The target was a lipoate–protein ligase from a Thorarchaeota archaeon.

Target sequence: MRHNAVEFPEVGIVHKSSYKVPGGKLIKVSLEVEDRQISRILITGDFFIHPESTLPEIEENLIGCTLDKDEITEVIQSSLDARNAYPVGFTASDMAHAILKAFD

Starting nanobody binder, numbered sequentially along the chain: EVQLQESGGGLVQAGGSLRLSCAASGSISSISVLGWYRQAPGKQREVVAVIFRNGTKIYVDSVKGRFTISRDNAKNTVYLQMNSLKPEDTAVYYCNVRDYLDEGYEEWGKGTLVTVSS

Predicted structure:
Amino acid sequence: MRHNAVEFPEVGIVHKSSYKVPGGKLIKVSLEVEDRQISRILITGDFFIHPESTLPEIEENLIGCTLDKDEITEVIQSSLDARNAYPVGFTASDMAHAILKAFD
Amino acid sequence: EVQLQESGGGLVQAGGSLRLSCAASGSISSISVLGWYRQAPGKQREVVAVIFRNGTKIYVDSVKGRFTISRDNAKNTVYLQMNSLKPEDTAVYYCNVRDYLDEGYEEWGKGTLVTVSS
Repeated sequence: MRHNAVEFPEVGIVHKSSYKVPGGKLIKVSLEVEDRQISRILITGDFFIHPESTLPEIEENLIGCTLDKDEITEVIQSSLDARNAYPVGFTASDMAHAILKAFD
Repeated sequence: EVQLQESGGGLVQAGGSLRLSCAASGSISSISVLGWYRQAPGKQREVVAVIFRNGTKIYVDSVKGRFTISRDNAKNTVYLQMNSLKPEDTAVYYCNVRDYLDEGYEEWGKGTLVTVSS
């Protein structure tokens, strides 16, 4: 569900996860897949990213990714690097894990 | 293993444009991430732009709206179109390729100097 006061409209099968990072924060994921690629995604939780605009950009940049841990981690890390962002309570790898956990 | 050669650097006045090219010695069509990085004197190397195989493009904030990364798979070439150049864009620009599907494969070019005068 997008935190920007809008719902995450469910137009197809939605995959969900909730992942508590060991020693970190909670990451919640809702996503849809089309043609084996992420077609929509919402990431929420009690973690922090500075600047806050980084999270919507991560979500946008993940559109079109395959369900590959390394690809997803690299997109997240590149998004963080491009903003000189600092995540609190998770790493790019933790967030990629939370995303793929939706398919357990 | 591809070899990378940058070109297109040089001296340009503020407000001007340059196009950097990075020629690869082999196919880039399957390479996971292609990118441009830069290193200004006395600073660490920083990301400028990356382009993923799926077409996703990511830019550092300071160049958004001014720079465009692109690829031409037929020519095995990556481009960086740099418009509205500023003195703070002065740096050595490096081409980079990474392939996380090929056991962490990564290669860097030798760099091309861009100098933007005020």

All structures and effects here came from computer prediction, and none was confirmed by experiment.

## Round 1

The first edits were Val33Phe in CDR1 and Tyr59Glu in CDR2. The binder's Val33 had grazed target Glu74, and its Tyr59 had grazed target Ala82. Basically, the pair pushed predicted binding far downward, so the start remained the working design. The variant had no reliable modelled complex. Phenylalanine may have crowded the interface, or the added negative charge may have suited this acidic surface poorly.

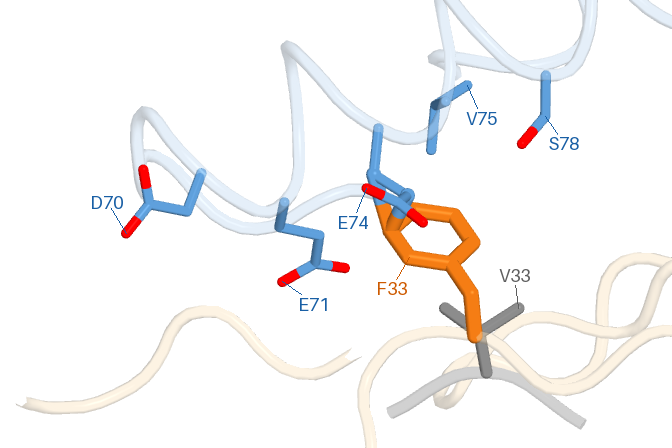
Val33Phe near target Glu71, Glu74 and Ser78, with the old side chain in gray, the new one in orange and target residues in blue. Only one of the repeated predictions is pictured each time, with dashes for its possible hydrogen bonds; the discussion ignores those that don't recur across predictions.

## Round 2

Ile58Asn and Tyr100Ser came next. In CDR2, Ile58 had rested against target Asn61, Ser78 and Ser79, while Tyr100 in CDR3 had covered target Asp70, Glu71 and Glu74. The variant was predicted to associate far less readily than the working design and was dropped. Its placement on the target was uncertain. Both edits put polar groups in place of largely nonpolar surface, so lost packing was a plausible cause.

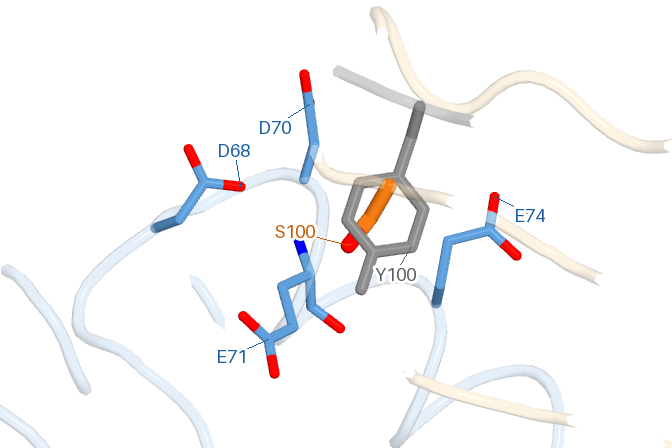
Tyr100Ser with target Asp70, Glu71 and Glu74.

## Round 3

Val33Leu lengthened the binder residue at the edge of target Glu74, and Tyr100Asn replaced the ring lying over target Asp70, Glu71 and Glu74. In the predictions, the pair appeared to impair binding severely, and neither edit was kept. No dependable binding mode emerged. Asparagine may have been too small and polar to stand in for the ring, though leucine could also have been a poor fit.

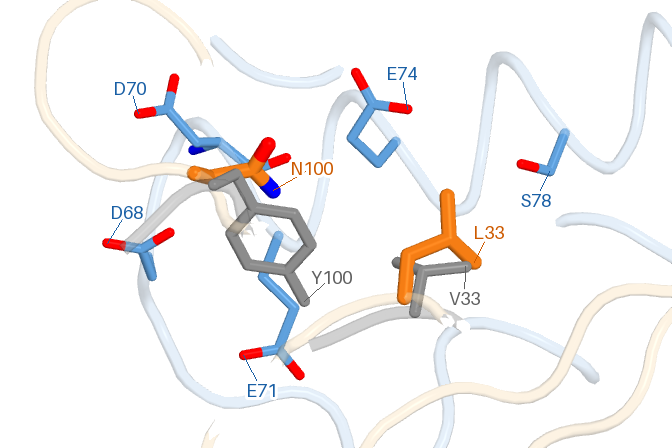
Tyr100Asn and Val33Leu near target Asp70, Glu71 and Glu74.

## Round 4

Phe52Tyr and Lys57Arg were conservative edits in CDR2. Phe52 had sat against Glu74, Val75 and Ser78 on a target helix, and Lys57 had only brushed target Asn61. Following these edits, predicted binding was greatly reduced, so the working design stood. The variant could not be placed with confidence. Burying a hydroxyl near target Val75 without a hydrogen-bond partner could have been costly, but the arginine's share was unknown.

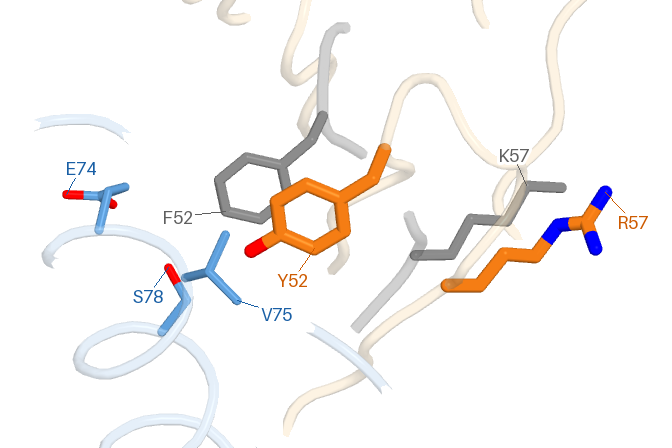
Phe52Tyr and Lys57Arg with target Glu74, Val75 and Ser78.

## Round 5

This round paired Arg53Lys in CDR2 with Leu101Gly in CDR3. Arg53 had made no consistent contact with the target, and Leu101 had just reached target Asp68. Predicted affinity increased relative to the working design, and both edits were carried forward. Neither new residue held a steady contact, so the contacts did not explain the gain. Glycine, which allows backbone angles that other residues disfavor, may have helped CDR3 settle.

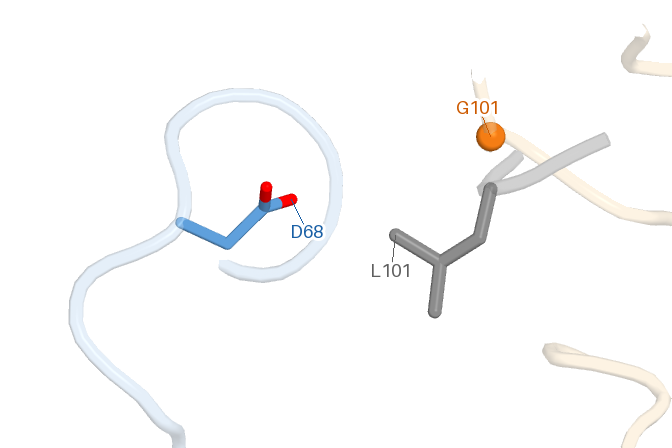
Leu101Gly beside target Asp68.

## Round 6

Thr56Ile changed the CDR2 residue resting on target Asn61, and Tyr100Phe removed the hydroxyl from the ring over target Asp70, Glu71 and Glu74. Basically, this combination pushed computed binding downward, and it was set aside. Ile56 made only glancing contact with target Asn61, Ile63, Cys65 and Val75. Phe100 kept target Asp70 and Glu74 but lost Glu71. Looser packing at either position could have accounted for the decline.

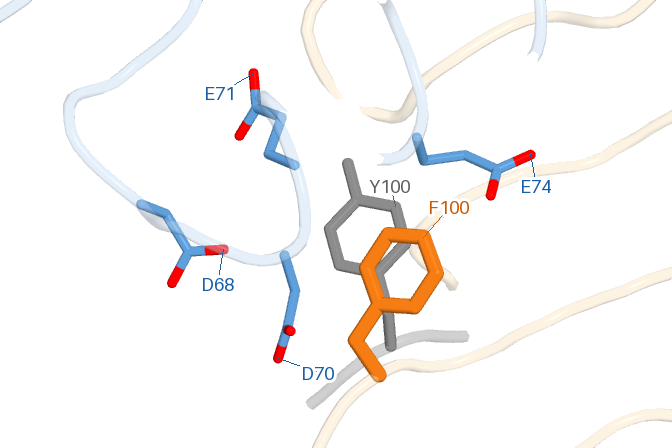
Tyr100Phe with target Asp70, Glu71 and Glu74.

## Round 7

Val33Ile and Arg98Leu altered residues that both met target Glu74. Val33 now lay against it, and Arg98 in CDR3 formed a salt bridge with it. The variant was expected to associate much less readily than the working design, which stayed unchanged. There was no trustworthy complex to inspect. Leucine cannot pair with a carboxylate, making the missing salt bridge a likely contributor.

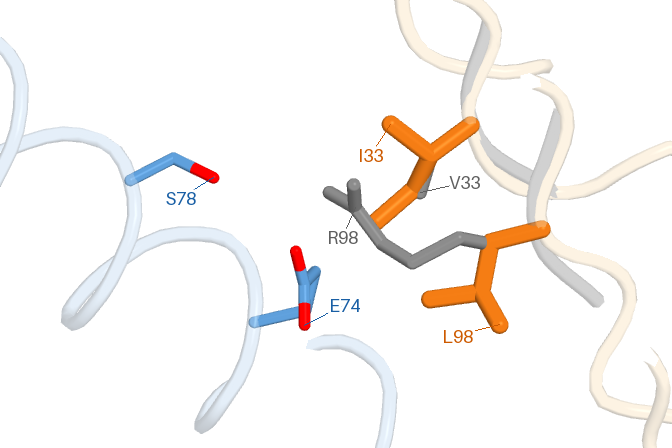
Arg98Leu and Val33Ile near target Glu74 and Ser78, with the variant laid onto the earlier design's pose.

## Round 8

Phe52His and Thr56Tyr both fell in CDR2, where Phe52 had contacted target Glu74, Val75 and Ser78, and Thr56 had contacted target Asn61. The edits appeared to impair modelled binding badly and were discarded. The prediction settled on no clear arrangement. Histidine is smaller and more polar than phenylalanine and may have covered target Val75 poorly, while tyrosine may have been too bulky for the neighboring target loop.

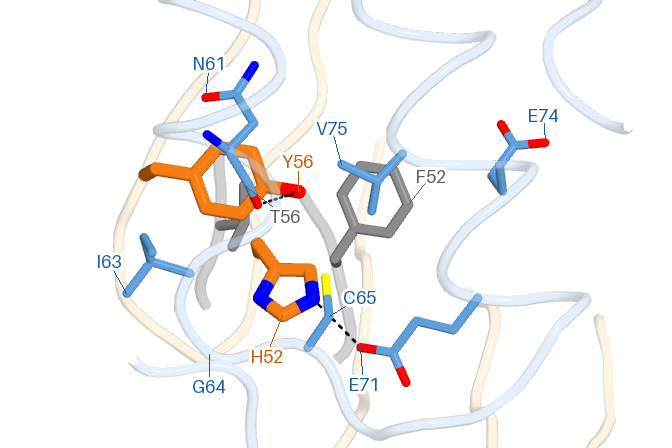
Phe52His and Thr56Tyr near target Asn61, Gly64, Glu74 and Val75.

## Round 9

Phe52Tyr returned, this time with Tyr100Arg. The original binder rings had covered target Glu74, Val75 and Ser78 (Phe52) and target Asp70, Glu71 and Glu74 (Tyr100). Following the edits, computed binding was sharply reduced, and neither was retained. Again the binding mode was unresolved. Tyr52 had now featured in large losses with different partners, which cast suspicion on its hydroxyl without isolating it.

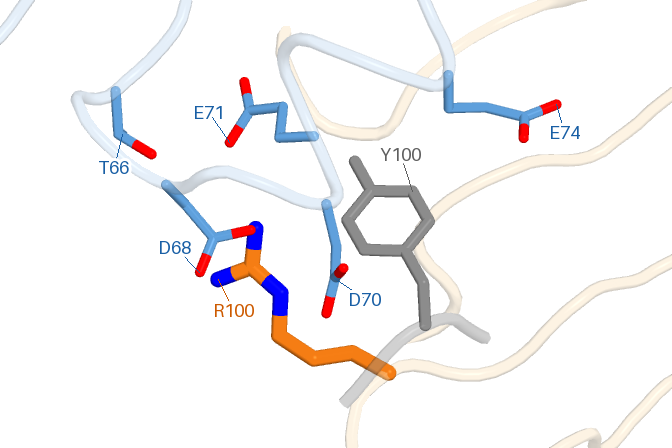
Tyr100Arg near target Asp70, Glu71 and Glu74, with the variant laid onto the earlier design's pose.

## Round 10

Phe52Trp enlarged the ring against target Glu74, Val75 and Ser78. Asn54Asp changed a CDR2 residue that had hydrogen-bonded to the backbone of target Gly64. Predicted affinity decreased steeply against the working design, so the pair was dropped. No convincing complex was obtained. Aspartate lacks asparagine's hydrogen-bond donor and would have brought negative charge near target Glu71, and tryptophan may have been too large.

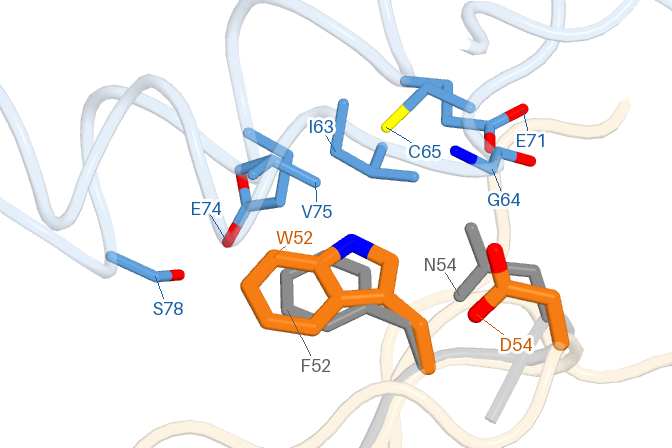
Phe52Trp and Asn54Asp near target Gly64, Glu71 and Val75, with the variant laid onto the earlier design's pose.

## Round 11

Tyr59Trp was combined with Tyr100Arg. Tyr59 had lightly touched target Ala82, and Tyr100 had spanned target Asp70, Glu71 and Glu74. Basically, the edits drove predicted binding a long way down, and the working design was retained.

Trp59 made a backbone hydrogen bond to target Arg83, but Arg100 only skimmed target Glu74. The salt bridge between binder Lys64 and target Glu57 also disappeared. Arginine formed no salt bridge at position 100, suggesting that nearby acids were not enough to make a positive charge useful.

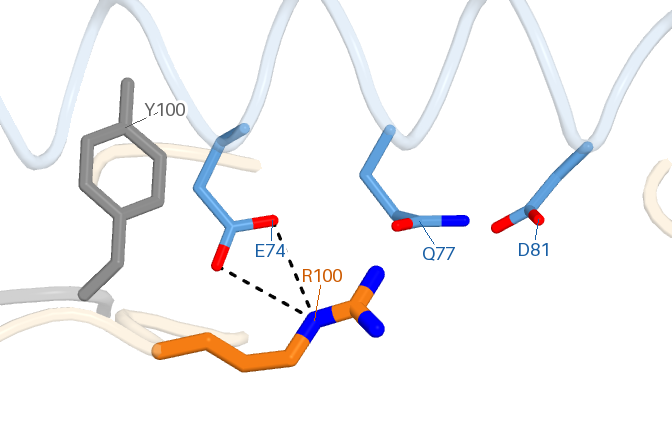
Tyr100Arg near target Glu74, Gln77 and Asp81, with the old binder laid onto the new pose.

## Round 12

The edits were Asn54Lys and Thr56Ala. Asn54 had supplied the hydrogen bond to the backbone of target Gly64, and Thr56 had leaned on target Asn61. This variant was modelled as associating far less readily than the working design and went no further. Its position on the target was poorly defined. Lysine may have been too long for the space beside the target loop, while alanine offered little surface for packing.

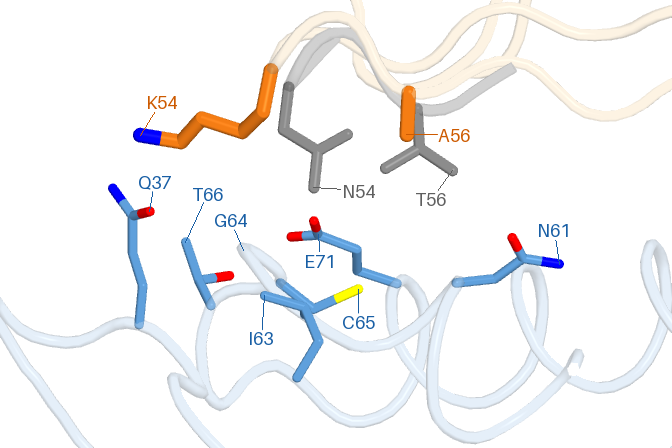
Asn54Lys and Thr56Ala near target Asn61, Gly64 and Glu71.

## Round 13

Lys57Ile and Tyr100Leu were tried together. Lys57 had been in marginal contact with target Asn61, and Tyr100 had lain across target Asp70, Glu71 and Glu74. The pair appeared to improve predicted binding and joined the working design.

Ile57 still only brushed target Asn61, but binder Thr56 gained a hydrogen bond to that residue's backbone. Leu100 rested on target Asp70 and Glu74, presumably against their carbon portions. Phe100 had reached the same residues in round 6, so those contacts alone did not explain the gain. Leucine's shape may have fitted better, or the β-branched Ile57 may have steadied its strand.

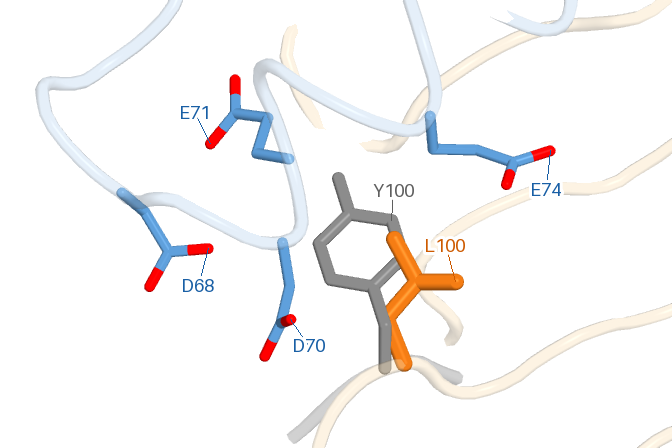
Tyr100Leu with target Asp70, Glu71 and Glu74.

## Round 14

Asn54Leu and Arg98Phe made two polar binder residues hydrophobic. Asn54 by now hydrogen-bonded to target Glu71 as well as the Gly64 backbone, and Arg98 still paired with target Glu74. Following these edits, expected binding was heavily reduced, and both were rejected. The complex could not be modelled reliably. Neither new side chain could donate a hydrogen bond, which probably left the target's carboxylates short of partners.

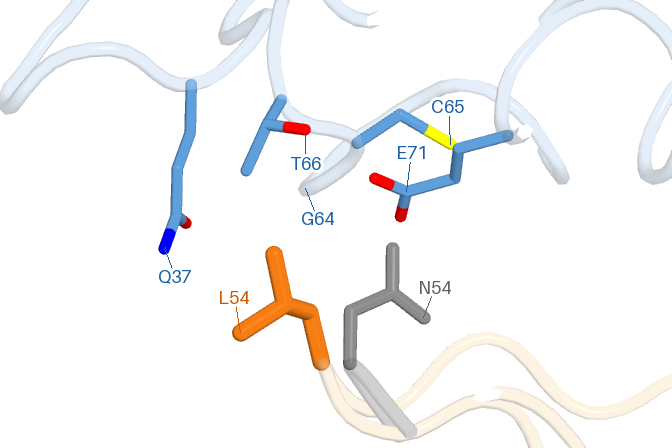
Asn54Leu near target Gly64, Cys65 and Glu71.

## Round 15

Asn54Ser was paired with Thr56Ile. Asn54 had hydrogen-bonded to target Glu71 and the Gly64 backbone, while Thr56 had rested on target Asn61 and hydrogen-bonded to its backbone. Computed affinity increased over the working design, and both edits were adopted.

Ser54 kept only the bond to target Glu71, and Ile56 settled against target Gly64 and Cys65. Binder Ile58 gained contact with target Val75 and lost Ser79, while binder Phe52 lost target Ser78. Ile56 had been only loosely engaged in round 6, so its value may have depended on its surroundings. Perhaps the smaller serine made room for it, though other positions also differed between those variants.

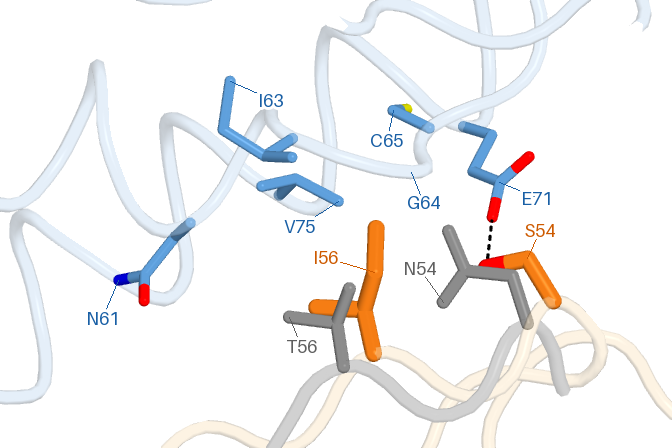
Thr56Ile and Asn54Ser with target Asn61, Gly64, Cys65 and Glu71.

## Round 16

Arg98Leu and Leu100Lys moved a positive charge along CDR3. Arg98 had formed the salt bridge to target Glu74, and Leu100 had sat against target Asp70 and Glu74. Basically, the exchange pushed predicted binding far downward, and it was not kept.

Leu98 hardly reached target Glu74. Lys100 maintained leucine's contacts and made its own salt bridge to that glutamate. The replacement ion pair evidently did not compensate, suggesting that the position and geometry of Arg98 mattered beyond its charge.

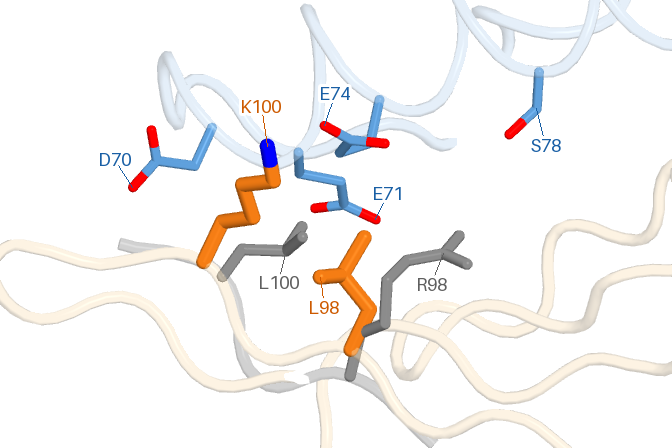
Leu100Lys and Arg98Leu with target Asp70, Glu71 and Glu74.

## Round 17

Phe52Trp was combined with Gly101Glu. Phe52 had been lying against target Glu74 and Val75, and the backbone of Gly101 had by this stage formed a hydrogen bond to target Asp70. The variant was predicted to associate much less readily than the working design and was dropped. It yielded no credible complex. Glutamate may have been repelled by target Asp70 or restricted the loop's backbone, and tryptophan may again have been too bulky.

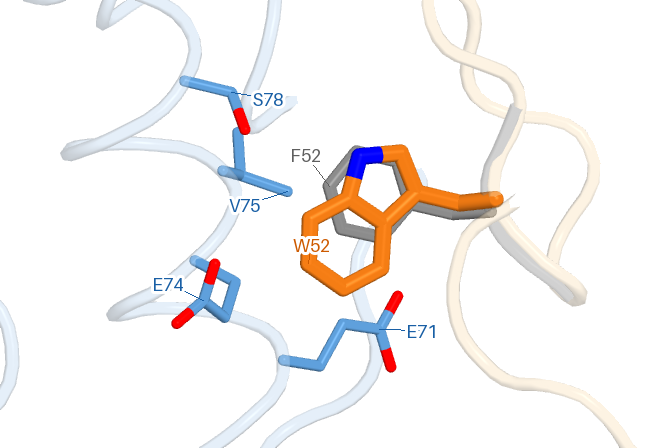
Phe52Trp with target Glu71, Glu74, Val75 and Ser78.

## The final design

The best design came from round 15 and carried Arg53Lys, Asn54Ser, Thr56Ile, Lys57Ile, Tyr100Leu and Leu101Gly. It was predicted to bind far better than the start, with a confidently modelled interface.

Final sequence: EVQLQESGGGLVQAGGSLRLSCAASGSISSISVLGWYRQAPGKQREVVAVIFKSGIIIYVDSVKGRFTISRDNAKNTVYLQMNSLKPEDTAVYYCNVRDLGDEGYEEWGKGTLVTVSS

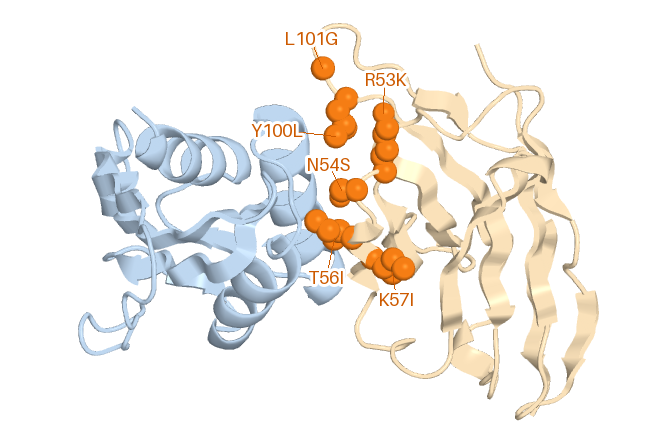
The whole final complex, with the target in pale blue, the binder in pale orange and side chains that differ from the start as orange spheres.

## What the predictions favored

On this acidic, mostly helical site, the predictions favored close nonpolar packing with well-placed polar partners. Because edits came in pairs, each position's preference remained an inference.

Target Glu74 was central, meeting binder Arg98 through a salt bridge and Phe52 and Leu100 through packing. Every variant that replaced Arg98 or Phe52 fared far worse, even with another aromatic at 52. Position 100 did best with leucine, beside a Gly101 whose backbone bonded to target Asp70.

In CDR2, the favored arrangement was a small hydrogen-bond donor at 54 for target Glu71, Ile56 against target Gly64 and Cys65, and Ile58 over target Asn61, Val75 and Ser78. The unedited framework completed the interface: binder Val47 and Val60 met target Ala82, while binder Asp61 and Lys64 formed salt bridges with target Arg83 and Glu57, respectively.

The predictions argued against larger side chains at binder position 33, charged or hydrophobic ones at 54, small polar or basic ones at 100, and added acids near the target's carboxylates. Added positive charge was no shortcut either, and the favored design kept the existing salt bridges while refining the fit around them.